A nanobody against DinB from Alicyclobacillus

The starting design was a nanobody that sat with CDR3 against the histidine-rich helices of its target, the damage-inducible protein DinB from Alicyclobacillus, and CDR2 along a neighbouring loop. All structures and outcomes here were computed predictions, untested by experiment.

Target: MERSTYDWVRQSRSVLLDFCAELKPEDLTRQLGGFGWSSVRNTLIHMAECYSAWLGSFLLDRTKNPFMTNDELGLIDLDGVRRQFEVVDDLVNDFFNEFGSGMTQPITRTIPWRESEVLTASPRQLFMHSITHEFHHKGQVVSMMRQMGYVPPDTDLLRTN

Starting design: EVKLVESGGGLVQPGGSLRLSCAASGSIFSELVVGWYRQTPGKQRDLVADINVYLRIFYGDSVKGRFTISRDNTKNTVYLQMNSLKPEDTAVYYCYGKTDWDDEYWGQGTQVTVSS

Here is the predicted structure of the unmutated complex.
Amino acid sequence: MERSTYDWVRQSRSVLLDFCAELKPEDLTRQLGGFGWSSVRNTLIHMAECYSAWLGSFLLDRTKNPFMTNDELGLIDLDGVRRQFEVVDDLVNDFFNEFGSGMTQPITRTIPWRESEVLTASPRQLFMHSITHEFHHKGQVVSMMRQMGYVPPDTDLLRTN
Amino acid sequence: EVKLVESGGGLVQPGGSLRLSCAASGSIFSELVVGWYRQTPGKQRDLVADINVYLRIFYGDSVKGRFTISRDNTKNTVYLQMNSLKPEDTAVYYCYGKTDWDDEYWGQGTQVTVSS
């Protein structure tokens, strides 16, 4: 798993976030049923928090609580979303620096934000989990935008490089 | 695997109240978006309400102000308090759960009938 694969993820994300600047401010936070995370803003932060949880907390051991509170999330605007993904970019850089030579070596530990759950996974599995999770929820964000009457951009990884 | 079992349906007069419960088996309940759909014969299921892992709630427009959803993660249970019931609320009510990856779980349904 090469560092350059994350550049493709970032380029797709950048297209999506640039389009979010074109949404009406009330549509960024509009609650929509059936999506689990309710709004575009909440889903975007959830996408970032998956990296914070698995890379920042589980692998790099920087916190036991990688998630925003509801009050903190309620204060987040688009600039806040961009800043959260900048923190994620720094975490991904640190992940490659720390685990680049041990990508396939399994790690067994208690999940820091879950009281008794033990997980065995390699750094490569957790990085792939975080990427595929982001793209899963990117699909939901695009669907939310369509429900609100927008024509979202093409975020296909093969078309955003 | 998650199994969802509804209870609390029945016959009630217009203006009355019912409380639906849905008990979940399995260890992942606290990780689910949970909620309720309802279906009348010949129509698709409509979202009534859901509540996510951070207790954020969505209500369908036709039930806002009359229905209240809640969850108790220690009992693996989601509740729907239905007040000011109308004949239009007559339906089969399905408990619903969804993982962060859109794996869906459905209960068997419970009939709610609002008539004099």

Numbering is sequential along each chain. In CDR3, D100 hydrogen-bonded to target W37, H46, H133 and H137, while W101 and D102 lay against target H136 and its neighbours. In CDR2, N52, V53, Y54 and F58 followed the target loop from L32 to W37, and R56 reached target N70 and L73. In CDR1, E31 formed a salt bridge with target R114.

The first variant combined D to R at position 50 with I to Q at position 57. Predicted affinity following these replacements turned out far lower. D50 and I57 had only grazed target G34 and Q31, and the variant had no reliable pose, so the contacts left the loss unexplained.

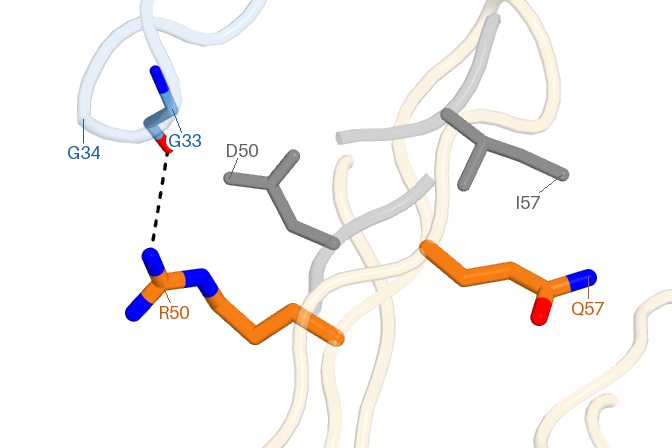
D to R at position 50 and I to Q at position 57 near target G33 and G34, with old side chains gray, new ones orange and target residues blue. The close-ups each come from a single predicted structure, whose polar contacts are dashed; the text goes by what most predictions agree on, which may be fewer bonds.

Under R to P at position 56 and F to R at position 58, modelled affinity moved sharply downward. No dependable pose emerged. Proline could not supply arginine's hydrogen bond to target N70, and the ring covering target L32 and G33 was gone; either might have mattered.

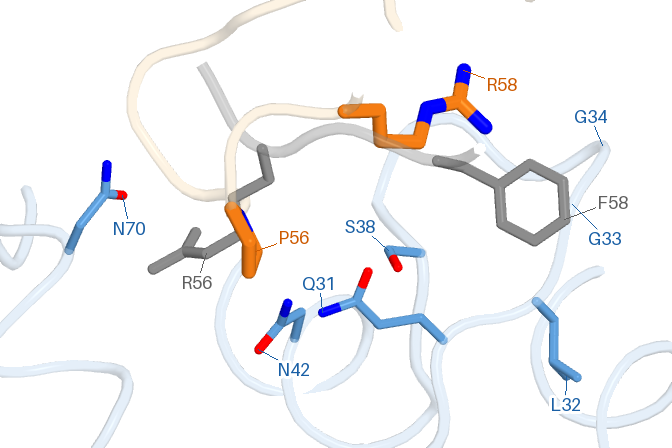
R to P at position 56 and F to R at position 58, with target L32, G33 and N70.

Against the starting design, F to S at position 58 was predicted to bind more weakly. Serine left target L32 and only brushed G33, while binder L47 and R56 also lost packing. This loop seemed to need a broad side chain over it.

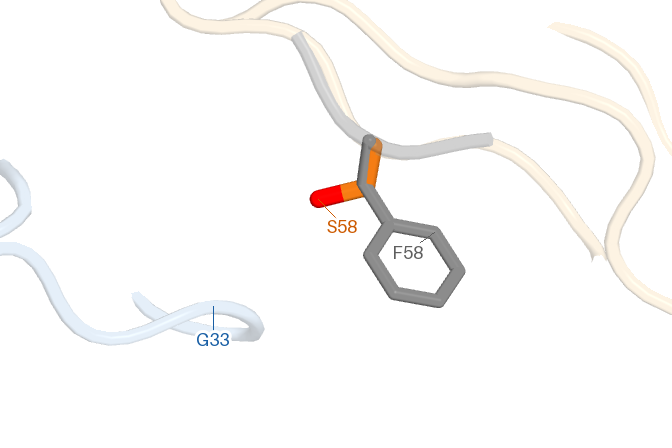
F to S at position 58 beside target G33, with the old binder overlaid on the new pose.

Computed affinity following Y to S at position 54 and D to W at position 100 turned out far lower. The binder could not be placed with confidence. Tryptophan may have crowded the target histidines that held aspartate, but tyrosine's cover of target W37 was removed too.

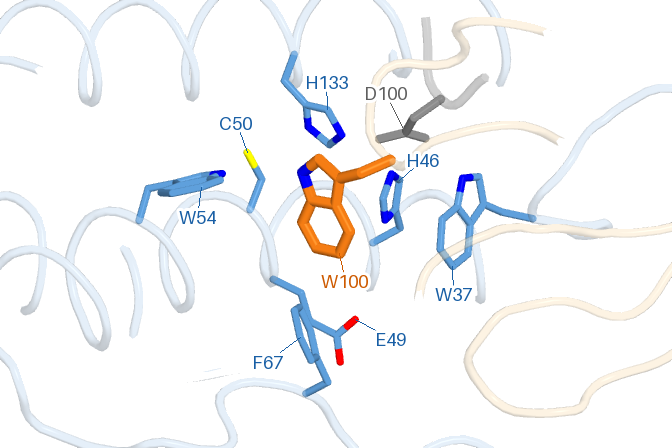
D to W at position 100, with target W37, H46 and H133.

Under N to Y at position 52 and D to S at position 100, expected affinity fell steeply. Again there was no trustworthy pose. N52 had hydrogen-bonded to the backbone of target G36 and D100 to the histidines, so both polar attachments may have suffered.

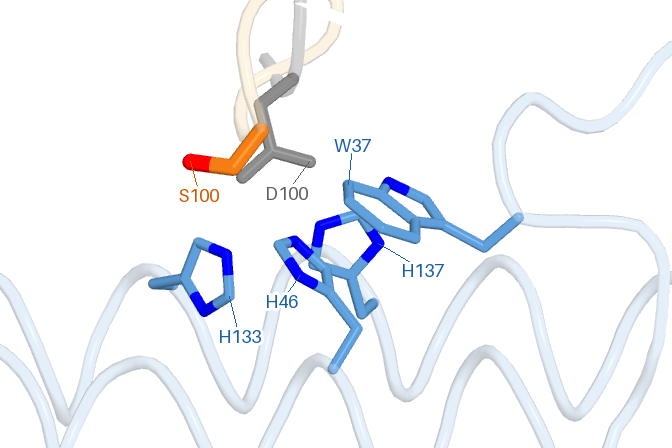
D to S at position 100, with target W37, H46, H133 and H137.

Compared with the starting design, D to S at position 102 was predicted to be about equivalent. Serine lost the packing against target H136 but kept hydrogen bonds to H136 and Q140, suggesting that the charge was dispensable.

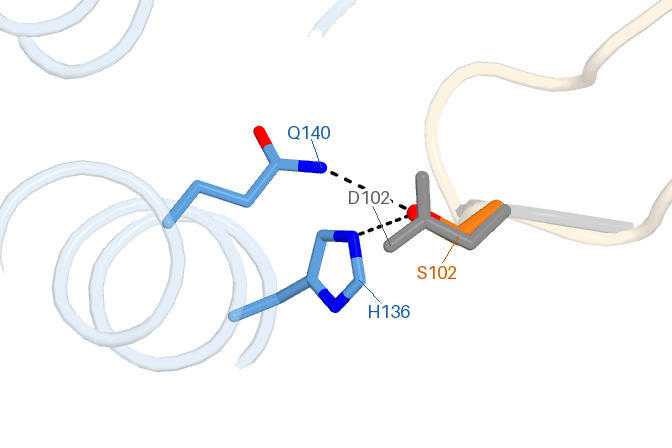
D to S at position 102, with target H136 and Q140.

Predicted affinity following V to P at position 53 and R to F at position 56 turned out higher. Proline rested on target W37 as valine had. Phenylalanine gave up target N70 and packed against N42 and L73, while binder Y54 gained packing with target H46 and L73 and a hydrogen bond to E49. CDR2 apparently seated better, though neither replacement could be credited alone. Both were carried forward in what became the current lead.

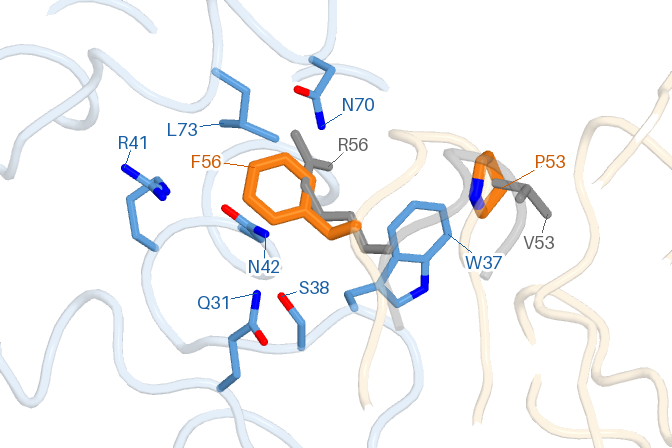
V to P at position 53 and R to F at position 56, with target W37, N42, N70 and L73.

Under D to L at position 100, the modelled affinity of the current lead dropped sharply. Leucine still touched target H46 and kept a backbone hydrogen bond to H137, but the side-chain bonds to H46, H133 and H137 vanished. Made alone, this replacement argued that the histidines needed a polar partner.

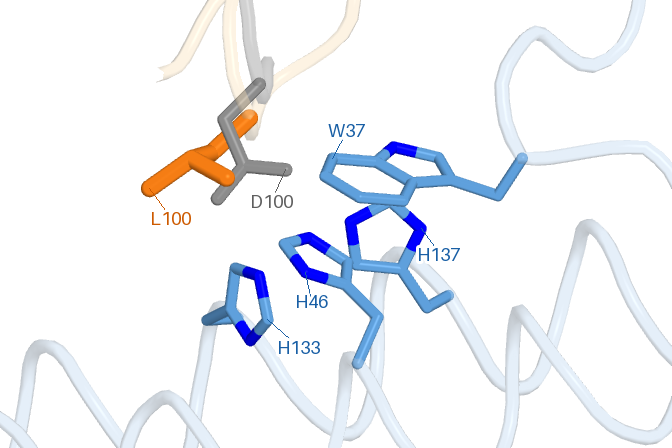
D to L at position 100, with target H46, H133 and H137.

Against the current lead, N to Q at position 52 was computed to be weaker. Glutamine kept the bond to the backbone of target G36 and added packing from G36 to S38, but binder Y54 and F56 lost their packing against target H46 and N42, respectively. The extra length may have displaced CDR2.

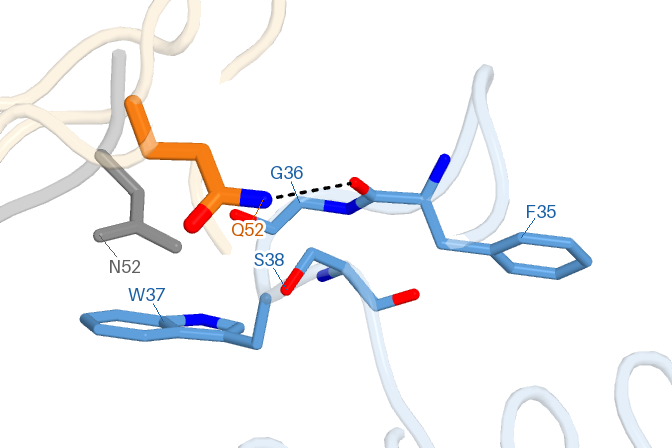
N to Q at position 52, with target G36, W37 and S38.

Expected affinity following E to D at position 31 and D to L at position 100 turned out far lower. No convincing pose remained. The shorter acid might have strained the salt bridge to target R114, but leucine alone had already been very costly.

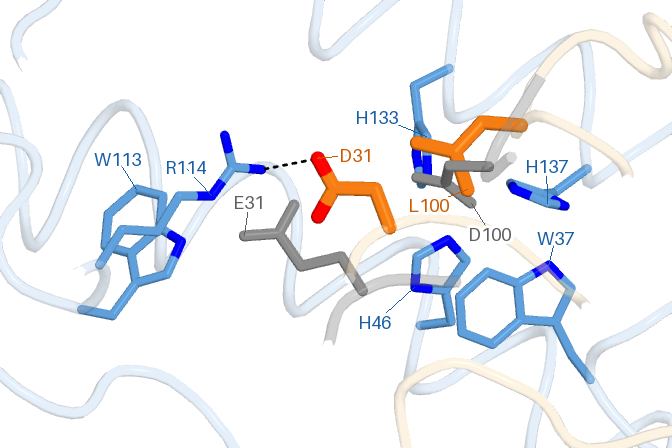
E to D at position 31 and D to L at position 100, with target H46, R114, H133 and H137.

Under D to Y at position 102, predicted affinity moved far downward. Tyrosine held target Q140 but left H136. Despite new contacts elsewhere, binder L47 and K98 lost their hold on target G33 and G34, and binder F56 left target L73, as though the bulky ring had shifted the nanobody.

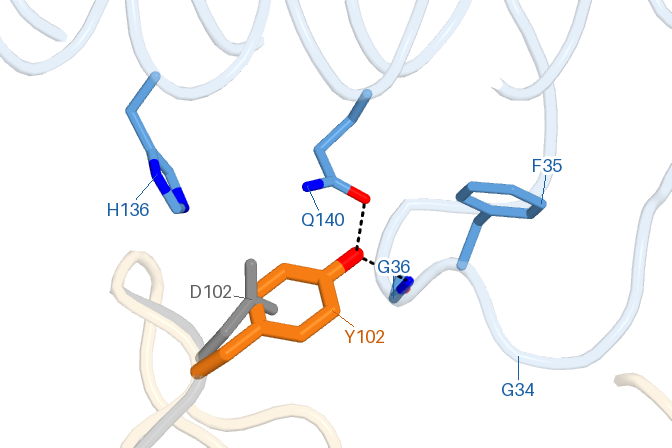
D to Y at position 102, with target G34, H136 and Q140.

Relative to the current lead, V to N at position 33 with Y to K at position 54 was predicted to bind more strongly. Asparagine lay against target G36 like valine. Lysine gave up target H46 and L73 but stayed on W37, formed a salt bridge with E49 and hydrogen-bonded to the M68 backbone. Charge pairing was a plausible contributor, although the replacements were never separated. This variant became the current lead.

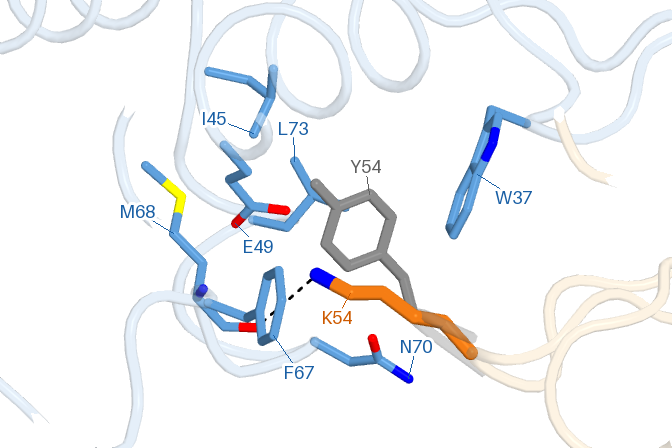
Y to K at position 54, with target W37, E49 and M68.

Modelled affinity following F to H at position 58 turned out lower. Phenylalanine had spanned target Q31, L32 and G33, whereas histidine met only G33. Like serine, it was probably too small and polar to cover this stretch.

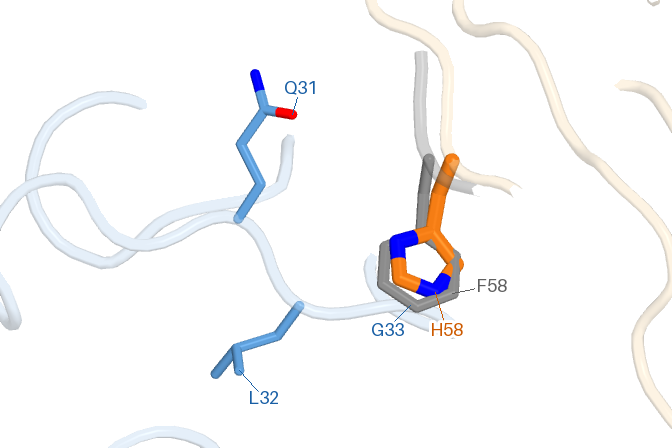
F to H at position 58, with target Q31, L32 and G33.

Under P to A at position 53 and D to E at position 102, computed affinity moved downward. Glutamate kept the hydrogen bond to target Q140 but lost packing against H136. Neither residue at position 53 touched the target steadily in this comparison, though losing proline's rigidity could also have contributed.

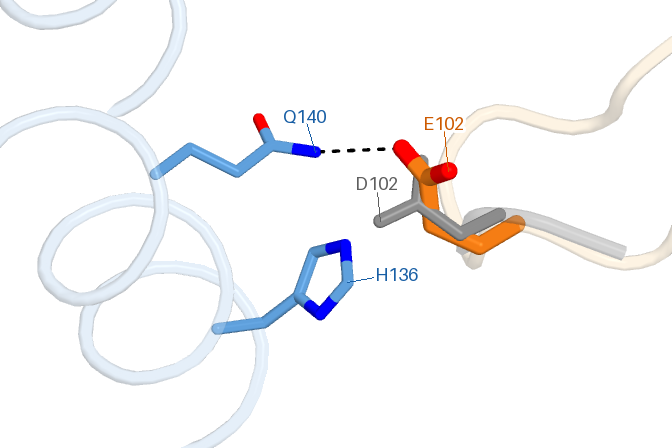
D to E at position 102, with target H136 and Q140.

Set against the current lead, D to Q at position 50 was predicted to be roughly equivalent. Aspartate had scarcely reached target G34, while glutamine hydrogen-bonded to the backbone of G34 and F35. The contacts did not explain why this brought no gain, and D50 stayed.

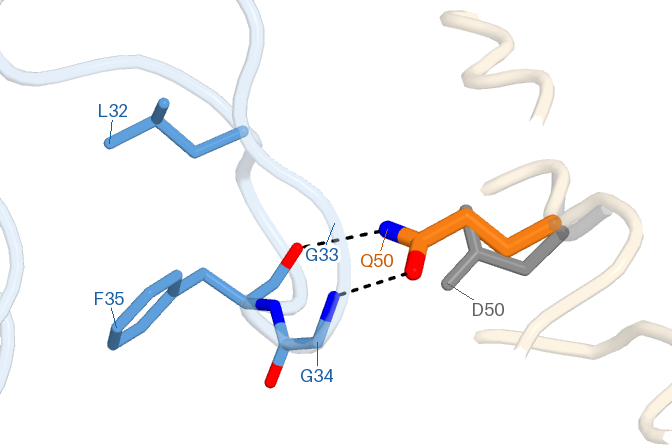
D to Q at position 50, with target G34 and F35.

Expected affinity following E to Q at position 31 turned out essentially unchanged. The salt bridge to target R114 became a hydrogen bond, which apparently served about as well. The current lead kept E31.

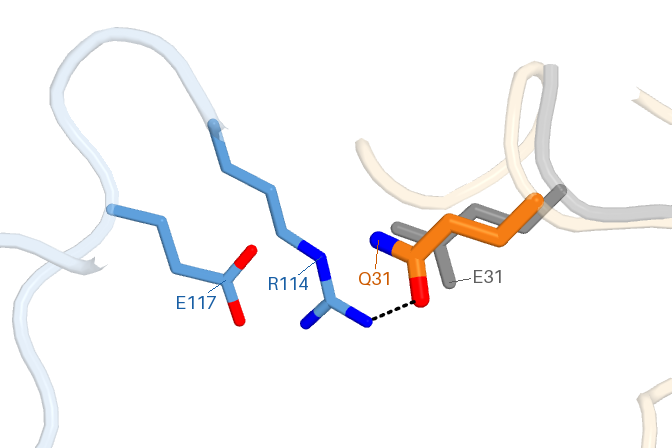
E to Q at position 31, with target R114 and E117.

Under K to R at position 54, predicted affinity moved upward. Arginine preserved lysine's contacts, including the salt bridge to target E49, and added packing against L73 and a side-chain hydrogen bond to N70. Its broad guanidinium group probably let it engage more partners at once, and the replacement was kept.

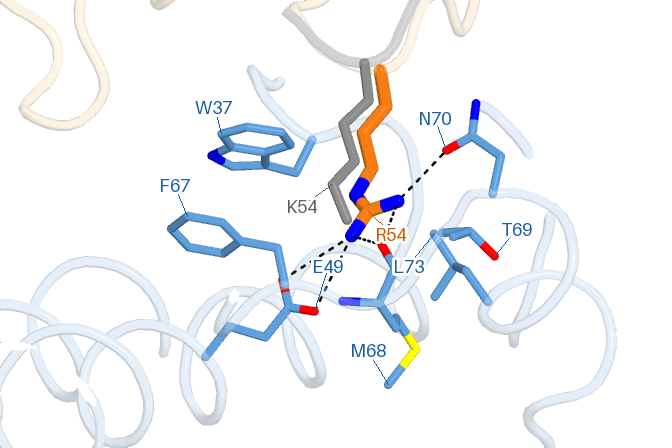
K to R at position 54, with target W37, E49, M68, N70 and L73.

That variant was the best overall, carrying N33, P53, R54 and F56. It had a confidently modelled interface and was predicted to bind far better than the starting design.

Final design: EVKLVESGGGLVQPGGSLRLSCAASGSIFSELNVGWYRQTPGKQRDLVADINPRLFIFYGDSVKGRFTISRDNTKNTVYLQMNSLKPEDTAVYYCYGKTDWDDEYWGQGTQVTVSS

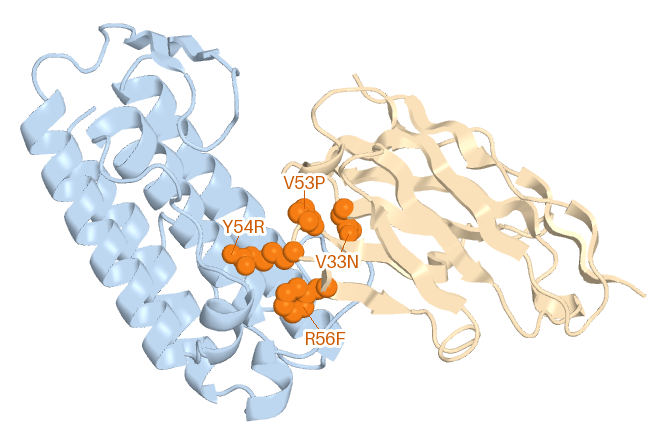
The final complex, with the target pale blue, the binder pale orange and side chains that differ from the start as orange spheres.

Taken together, the predictions favored aspartate at binder position 100, facing target H46, H133 and H137; every variant without it fared far worse. They favored arginine at 54 beside target E49, phenylalanine at 58 over target L32 and G33, asparagine at 52, and a short polar side chain at 102. N33, P53 and F56 arrived in successful pairs, so their separate worth remained uncertain, and W101 packed along the target helix but was never varied. Positions 31 and 50 tolerated glutamine. The things to avoid were a nonpolar residue at 100, a smaller polar one at 58, and extra bulk at 52 or 102, where new contacts came at the expense of existing ones.